Reading an antibody interface with a DUF2249 protein

The target is a DUF2249 domain-containing protein from Bacillota, and the sequence used here may be just one domain of it. Its binding site combines helical surface with neighboring loops.

Target sequence: MSAAEPPVLDNRGLEPPQPFMRTLEVLDGWGPGPHRLTIINDREPLFLYPELEERGLRWTVDARPEGVYITIYTPD

The binder is an antibody Fv, made of the variable domains of a heavy chain (HC) and a light chain (LC).

Starting design: VH: EVQLVQSGAEVKKPGESLKISCRGSGYDFTNYFIGWVRQMPGKGLEWMGIIFIGKSYIRYSPSFQGQVTISADKSINTAYLQWSSLKASDTAMYYCARHDFTEDPDDKNDDYWGQGTLVTVSS VL: DIQMTQSPSSLSASVGDRVTITCRASQSVSFFLNWYQQKPGKTPKLLIYAATQLQSGVPSRFSGSGSGTDFTLTISSLQPEDFATYYCQQTSHPFRRSFGQGTKVEIK

Numbering runs sequentially along each chain, and residues without an HC or LC label belong to the target. The site's helices supply hydrophobic Phe20, Met21, Leu24, Leu46 and Phe47, acidic Glu25, Asp28, Glu51 and Glu54, and basic Arg55. Its loops supply Pro16, Pro17, Arg43, Glu44 and Pro45. All structures and shifts in binding described here come from computation, not experiment. Each variant is made from the best design so far and compared with it.

What happens when HC N31D and HC F33W are made together in the first heavy-chain loop? Computed binding goes down. HC Asn31 donates or accepts a hydrogen bond with Gln18, whereas aspartate only grazes that residue and Pro17. HC Phe33 rests against Pro17 and Met21, but the larger tryptophan keeps only Met21. Either loss could matter, and the starting design stays.

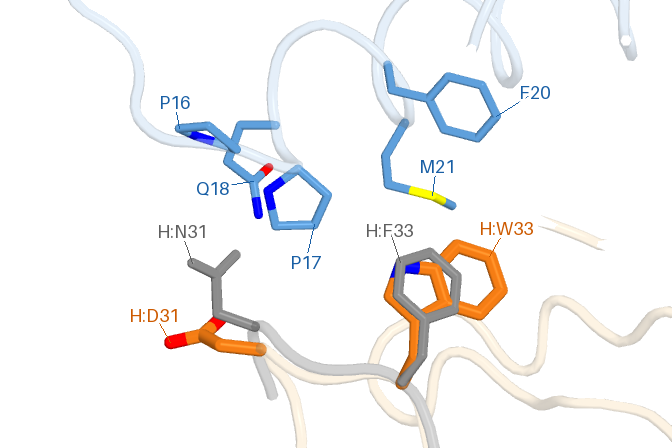
HC F33W and HC N31D near Pro17, Gln18 and Met21, with old side chains gray, new ones orange and target residues blue. These views use one predicted model apiece and draw its polar contacts as dashes; a bond that most other predictions lack is treated as absent in the text.

Can smaller side chains replace two aromatic rings, as in HC F52A with HC F101T? The pair is predicted to be very damaging. HC Phe52 covers Pro17 and Met21, while alanine hardly reaches Met21. HC Phe101 lies against Pro17, Phe20 and Phe47, and threonine retains only Pro17. Leaving so much hydrophobic surface uncovered probably explains the drop.

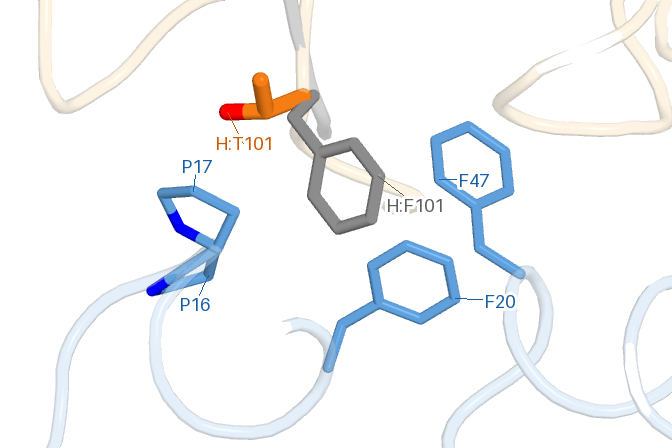
HC F101T with Pro16, Pro17, Phe20 and Phe47.

How does the design respond to HC R59E and LC F32V? This variant is computed to be unfavorable. HC Arg59 forms a salt bridge with Glu51, despite sitting near the positive Arg55. Glutamate finds no lasting partner, and neighboring HC Tyr57 loses its hydrogen bonds to Asp28 and Arg55. At LC 32, valine keeps the ring's contact with Phe47 but gives up Leu46, although LC Phe31 now touches both.

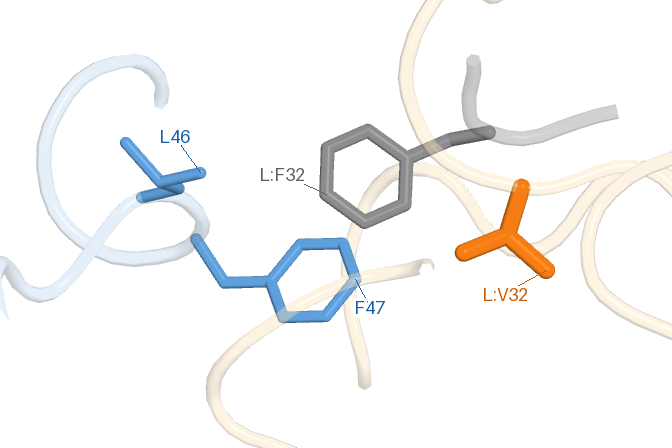
LC F32V beside Leu46 and Phe47.

What if two acids in the third heavy-chain loop become amides, through HC E103Q and HC D107N? They are predicted to weaken binding. HC Glu103 lies along Pro45, Leu46 and Phe47 and hydrogen-bonds to the backbone of the latter two, while glutamine merely touches Phe47. Asparagine loses the salt bridge from HC Asp107 to Arg43. Charge may matter at both positions, since a carboxylate suits backbone NH groups as well as arginine.

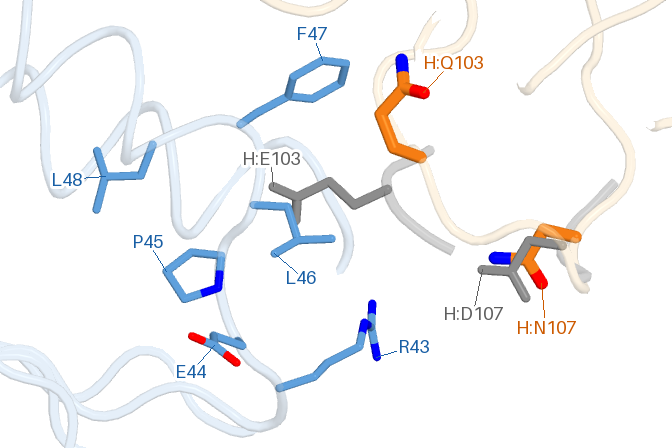
HC E103Q and HC D107N with the stretch from Arg43 to Leu48.

Does it matter if an acid grows by one carbon, in HC D104E? The change is predicted to be advantageous. Aspartate already forms a salt bridge with Arg43, and glutamate keeps it while also lying against the arginine. HC Glu103 gains its own bridge to Arg43, though it slips off the Leu46 side chain, and HC Phe101 reaches Pro16. The extra length seems to let the loop settle more closely. This variant becomes the best design so far.

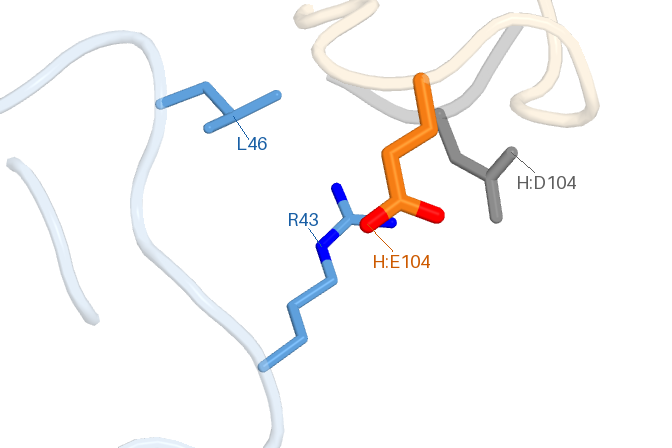
HC D104E with Arg43 and Leu46.

Can aliphatic side chains do the work of phenylalanine, with HC F101M and LC F95L? Computed binding falls. Methionine holds Pro17, Phe20 and Phe47 but misses Pro16, and HC Glu103 loses its backbone hydrogen bonds. LC Phe95 spans Phe20, Leu24 and Glu51, while leucine reaches only Phe20. Hydrophobicity alone appears insufficient, and the breadth of a ring may count.

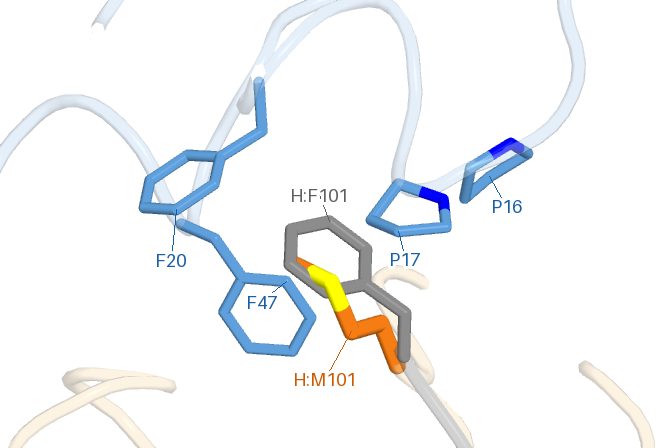
HC F101M among Pro16, Pro17, Phe20 and Phe47.

What comes of the conservative pair HC F52Y and HC D107E? Together they are computed to be unfavorable. Tyrosine covers Pro17 and Met21 as phenylalanine does, and glutamate keeps the bridge to Arg43. However, HC Glu103 and HC Glu104 both lose their bridges to that arginine, and HC Asn31 lets go of Gln18. The longer acid may displace its neighbors, though the two changes are not separated here.

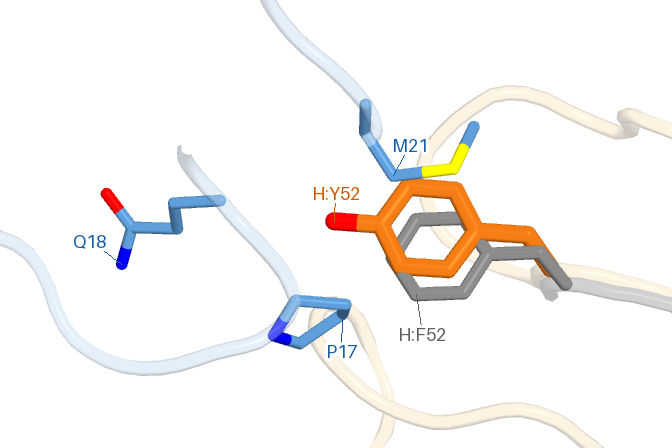
HC F52Y with Pro17, Gln18 and Met21.

What about exchanging two arginines for tyrosines, HC R59Y and LC R96Y? This is predicted to weaken binding. The salt bridges from HC Arg59 to Glu51 and from LC Arg96 to Glu54 disappear, and neither ring finds a stable contact. LC His93 also loses Pro50 and its hydrogen bond to Glu51. This acidic stretch of helix probably prefers positive partners.

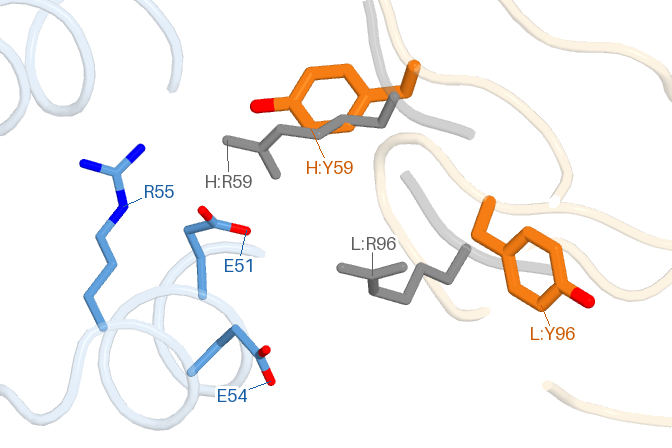
HC R59Y and LC R96Y with Glu51, Glu54 and Arg55.

Does a single added hydroxyl, HC F101Y, make a difference? It is predicted to be damaging. Tyrosine touches the same Pro16, Pro17, Phe20 and Phe47, so the contacts do not explain the result. One possibility is that a polar group is costly to bury in such nonpolar surroundings.

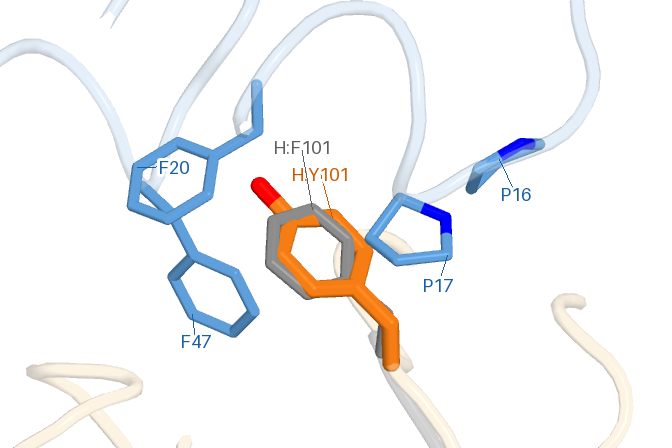
HC F101Y among Pro16, Pro17, Phe20 and Phe47.

How does HC Y57E fare alongside HC F101M? Computed binding goes down sharply. HC Tyr57 lies on Met21 and Leu24 and hydrogen-bonds to Asp28 and Arg55. Glutamate keeps only Met21 and brings a negative charge close to Asp28. Methionine again misses Pro16, and again HC Glu103 loses its backbone hydrogen bonds. Repulsion plausibly adds to the poorer fit.

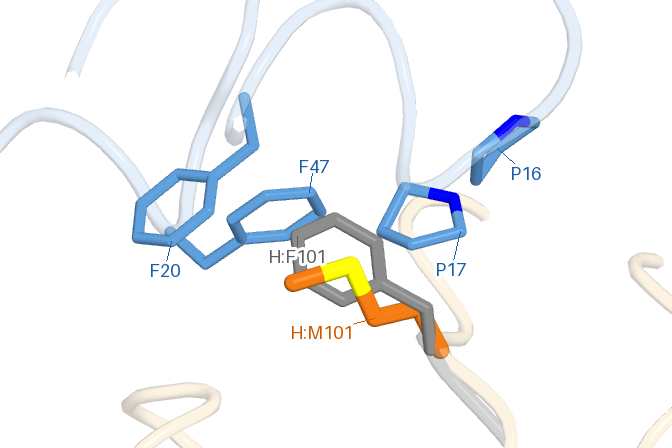
HC F101M with Pro16, Pro17, Phe20 and Phe47.

What follows from combining HC R59Y with HC T102W? The variant is computed to be strongly unfavorable. Tyrosine again gives up the bridge to Glu51, although LC Arg96 now takes that partner. Tryptophan only brushes Phe47, as threonine does, while adjacent HC Glu103 loses Pro45 and its backbone hydrogen bonds. The added bulk may distort the loop without earning any contact.

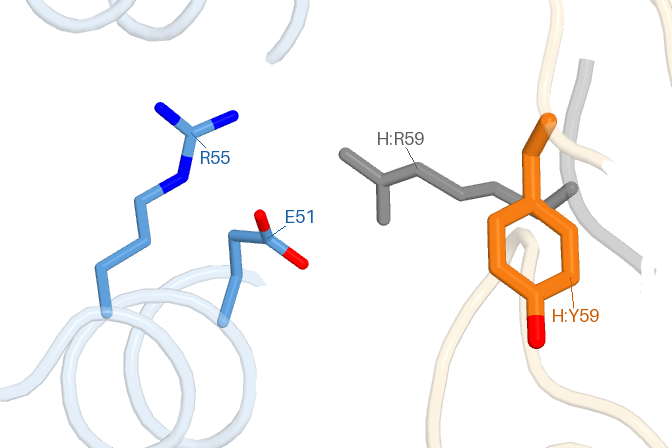
HC R59Y with Glu51 and Arg55.

Where do HC F33P and HC E104M take the design? They are predicted to weaken binding greatly. Proline abandons the ring's contacts with Pro17 and Met21 and may also constrain the backbone. Methionine still lies against Arg43 but cannot form a salt bridge. Elsewhere, HC Phe101 loses Phe20 and HC Asn31 loses Gln18, so the disturbance spreads beyond the changed positions.

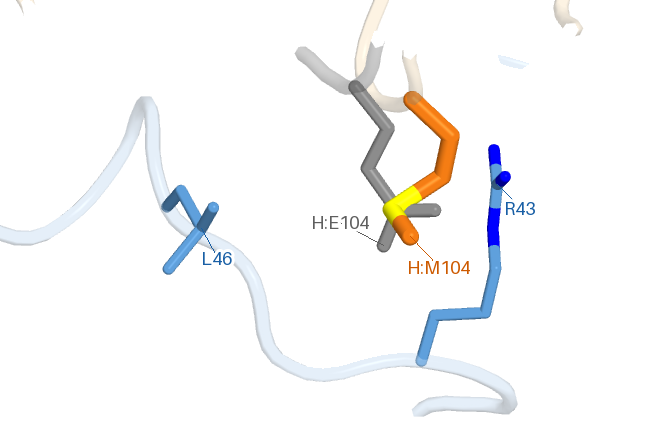
HC E104M with Arg43 and Leu46.

What does HC Y57M do on its own? It is predicted to be tolerated, with binding about the same. Methionine preserves the contacts with Met21 and Leu24 but cannot replace the hydrogen bonds to Asp28 and Arg55. This suggests that nonpolar coverage is the main job here, although new contacts from HC Lys55 to Met21 and HC Glu103 to Leu46 may compensate. The change is not kept.

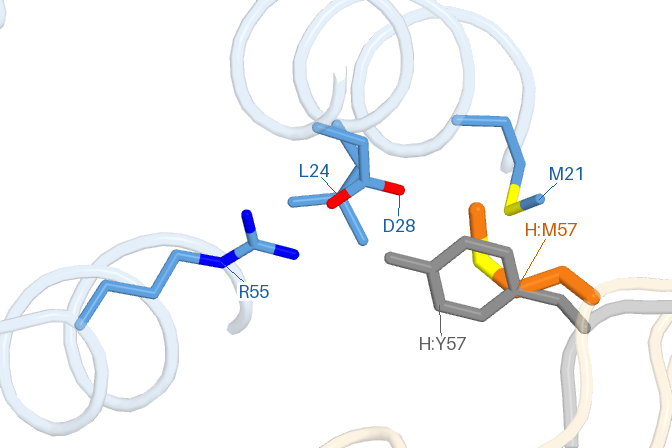
HC Y57M with Met21, Leu24, Asp28 and Arg55.

And a positive charge at that position, HC Y57R? Computed binding is essentially unchanged. Like tyrosine, arginine reaches Met21 and Leu24. It forms a salt bridge with Asp28 but also sits near Arg55, so attraction and repulsion may cancel. Tyrosine stays.

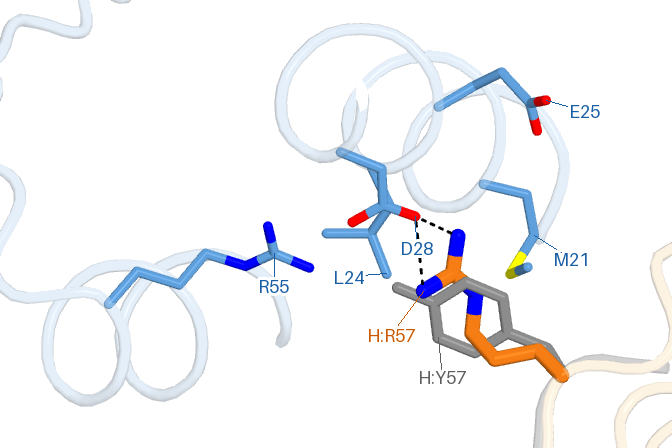
HC Y57R with Met21, Leu24, Glu25, Asp28 and Arg55.

Can a ring take the place of an acid, in HC E104Y? The change is computed to be unfavorable. Tyrosine touches Pro16, Arg43, Glu44 and Pro45 and hydrogen-bonds to Asn41. Yet the bridges from HC 104 and HC Glu103 to Arg43 vanish, and HC Phe101 leaves Pro16 and Pro17. The broader contact apparently fails to repay the lost charge pairing and the rearranged loop.

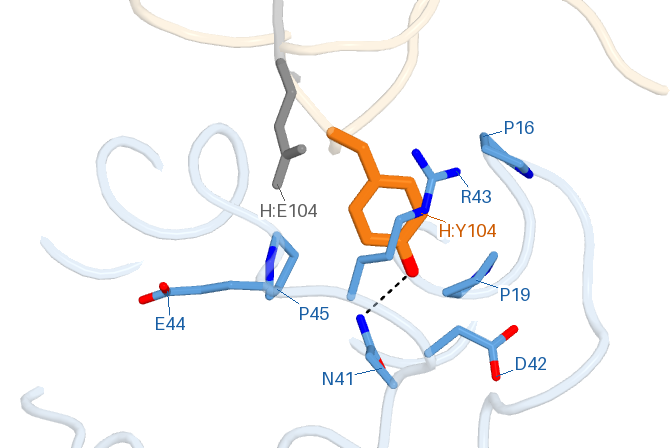
HC E104Y with Pro16 and the stretch from Asn41 to Pro45, the old binder laid onto the new pose.

What happens when HC F52Y is paired with LC P94F? This combination is predicted to strengthen binding. Tyrosine again covers Pro17 and Met21. LC Pro94 touches Phe20 and Phe47, whereas phenylalanine meets only Phe47. HC Arg59 gains a bridge to Glu54, while the hydrogen bonds from HC Asn31 to Gln18 and LC His93 to Glu51 are lost. These contacts do not clearly explain the gain, and neither change can be credited alone. Both join HC D104E in the best design so far.

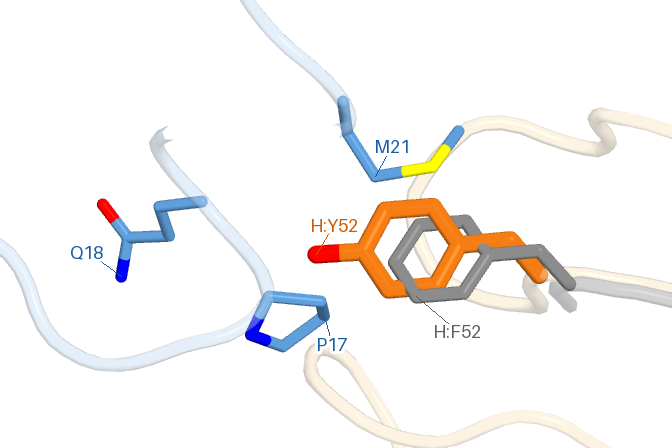
HC F52Y beside Pro17, Gln18 and Met21.

How does a larger residue behave at the rim, with HC N31Y? It is predicted to be tolerated, with no clear gain. Asparagine by now only skims Pro17 and Gln18. Tyrosine rests against Glu15, and Gln18 picks up hydrogen bonds from HC Tyr52 and the backbone of HC Thr30. These peripheral contacts seem to add little, and asparagine is retained.

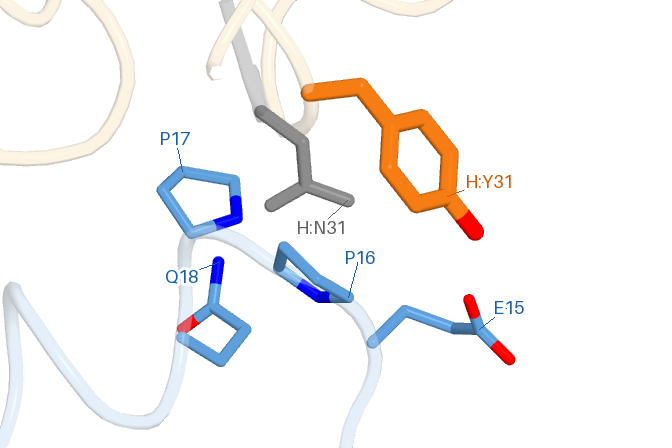
HC N31Y with Glu15, Pro16, Pro17 and Gln18.

What is the effect of HC Y57L with HC D107A? Computed binding drops. Leucine touches Met21 but loses Leu24, Asp28 and Arg55, and HC Arg59 loses its bridges to Glu51 and Glu54. Alanine cannot pair with Arg43, and HC Glu103 loses its bridge there too. Shorter reach and missing charge could both contribute.

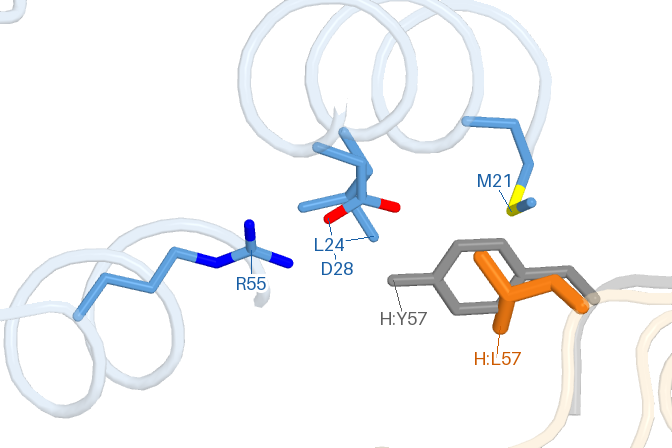
HC Y57L with Met21, Leu24, Asp28 and Arg55.

The best design overall carries HC D104E, HC F52Y and LC P94F. It is predicted to bind far better than the starting design, and its interface is modelled with confidence.

Final design: VH: EVQLVQSGAEVKKPGESLKISCRGSGYDFTNYFIGWVRQMPGKGLEWMGIIYIGKSYIRYSPSFQGQVTISADKSINTAYLQWSSLKASDTAMYYCARHDFTEEPDDKNDDYWGQGTLVTVSS VL: DIQMTQSPSSLSASVGDRVTITCRASQSVSFFLNWYQQKPGKTPKLLIYAATQLQSGVPSRFSGSGSGTDFTLTISSLQPEDFATYYCQQTSHFFRRSFGQGTKVEIK

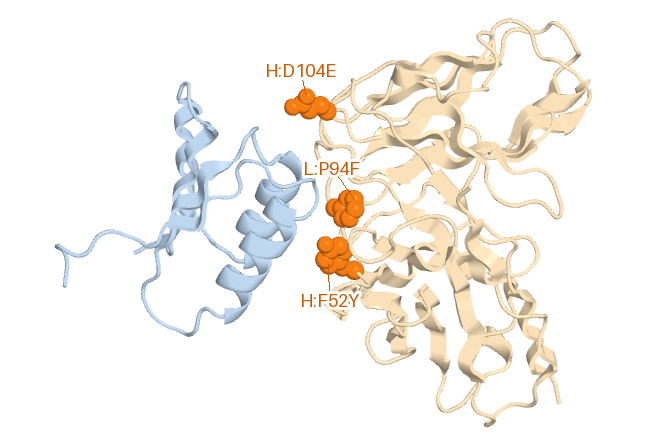
The final complex, with the target pale blue, the binder pale orange and side chains that differ from the start as orange spheres.

What, then, does this target want? The predictions favor aromatic cover over its hydrophobic surface. HC Phe101 spans Pro16, Pro17, Phe20 and Phe47, where even tyrosine is disfavored. HC Phe33 and HC Tyr52 cover Pro17 and Met21, while LC Phe32, Phe94 and Phe95 extend over Leu46, Phe47, Phe20 and Leu24. HC 57 accepts tyrosine, methionine or arginine, all long enough to reach both Met21 and Leu24.

Around this surface, the predictions favor complementary charge. Arg43 is best met by HC Glu103, Glu104 and Asp107, with HC Glu103 also holding the backbone of Leu46 and Phe47. HC Arg59 and LC Arg96 pair with the Glu51 and Glu54 patch, and HC Lys55 pairs with Glu25. Although much of the evidence comes from paired changes, the predictions argue against shrinking the central rings, neutralizing these charges, placing acids beside Asp28 or Glu51, and adding bulk that unsettles the third heavy-chain loop.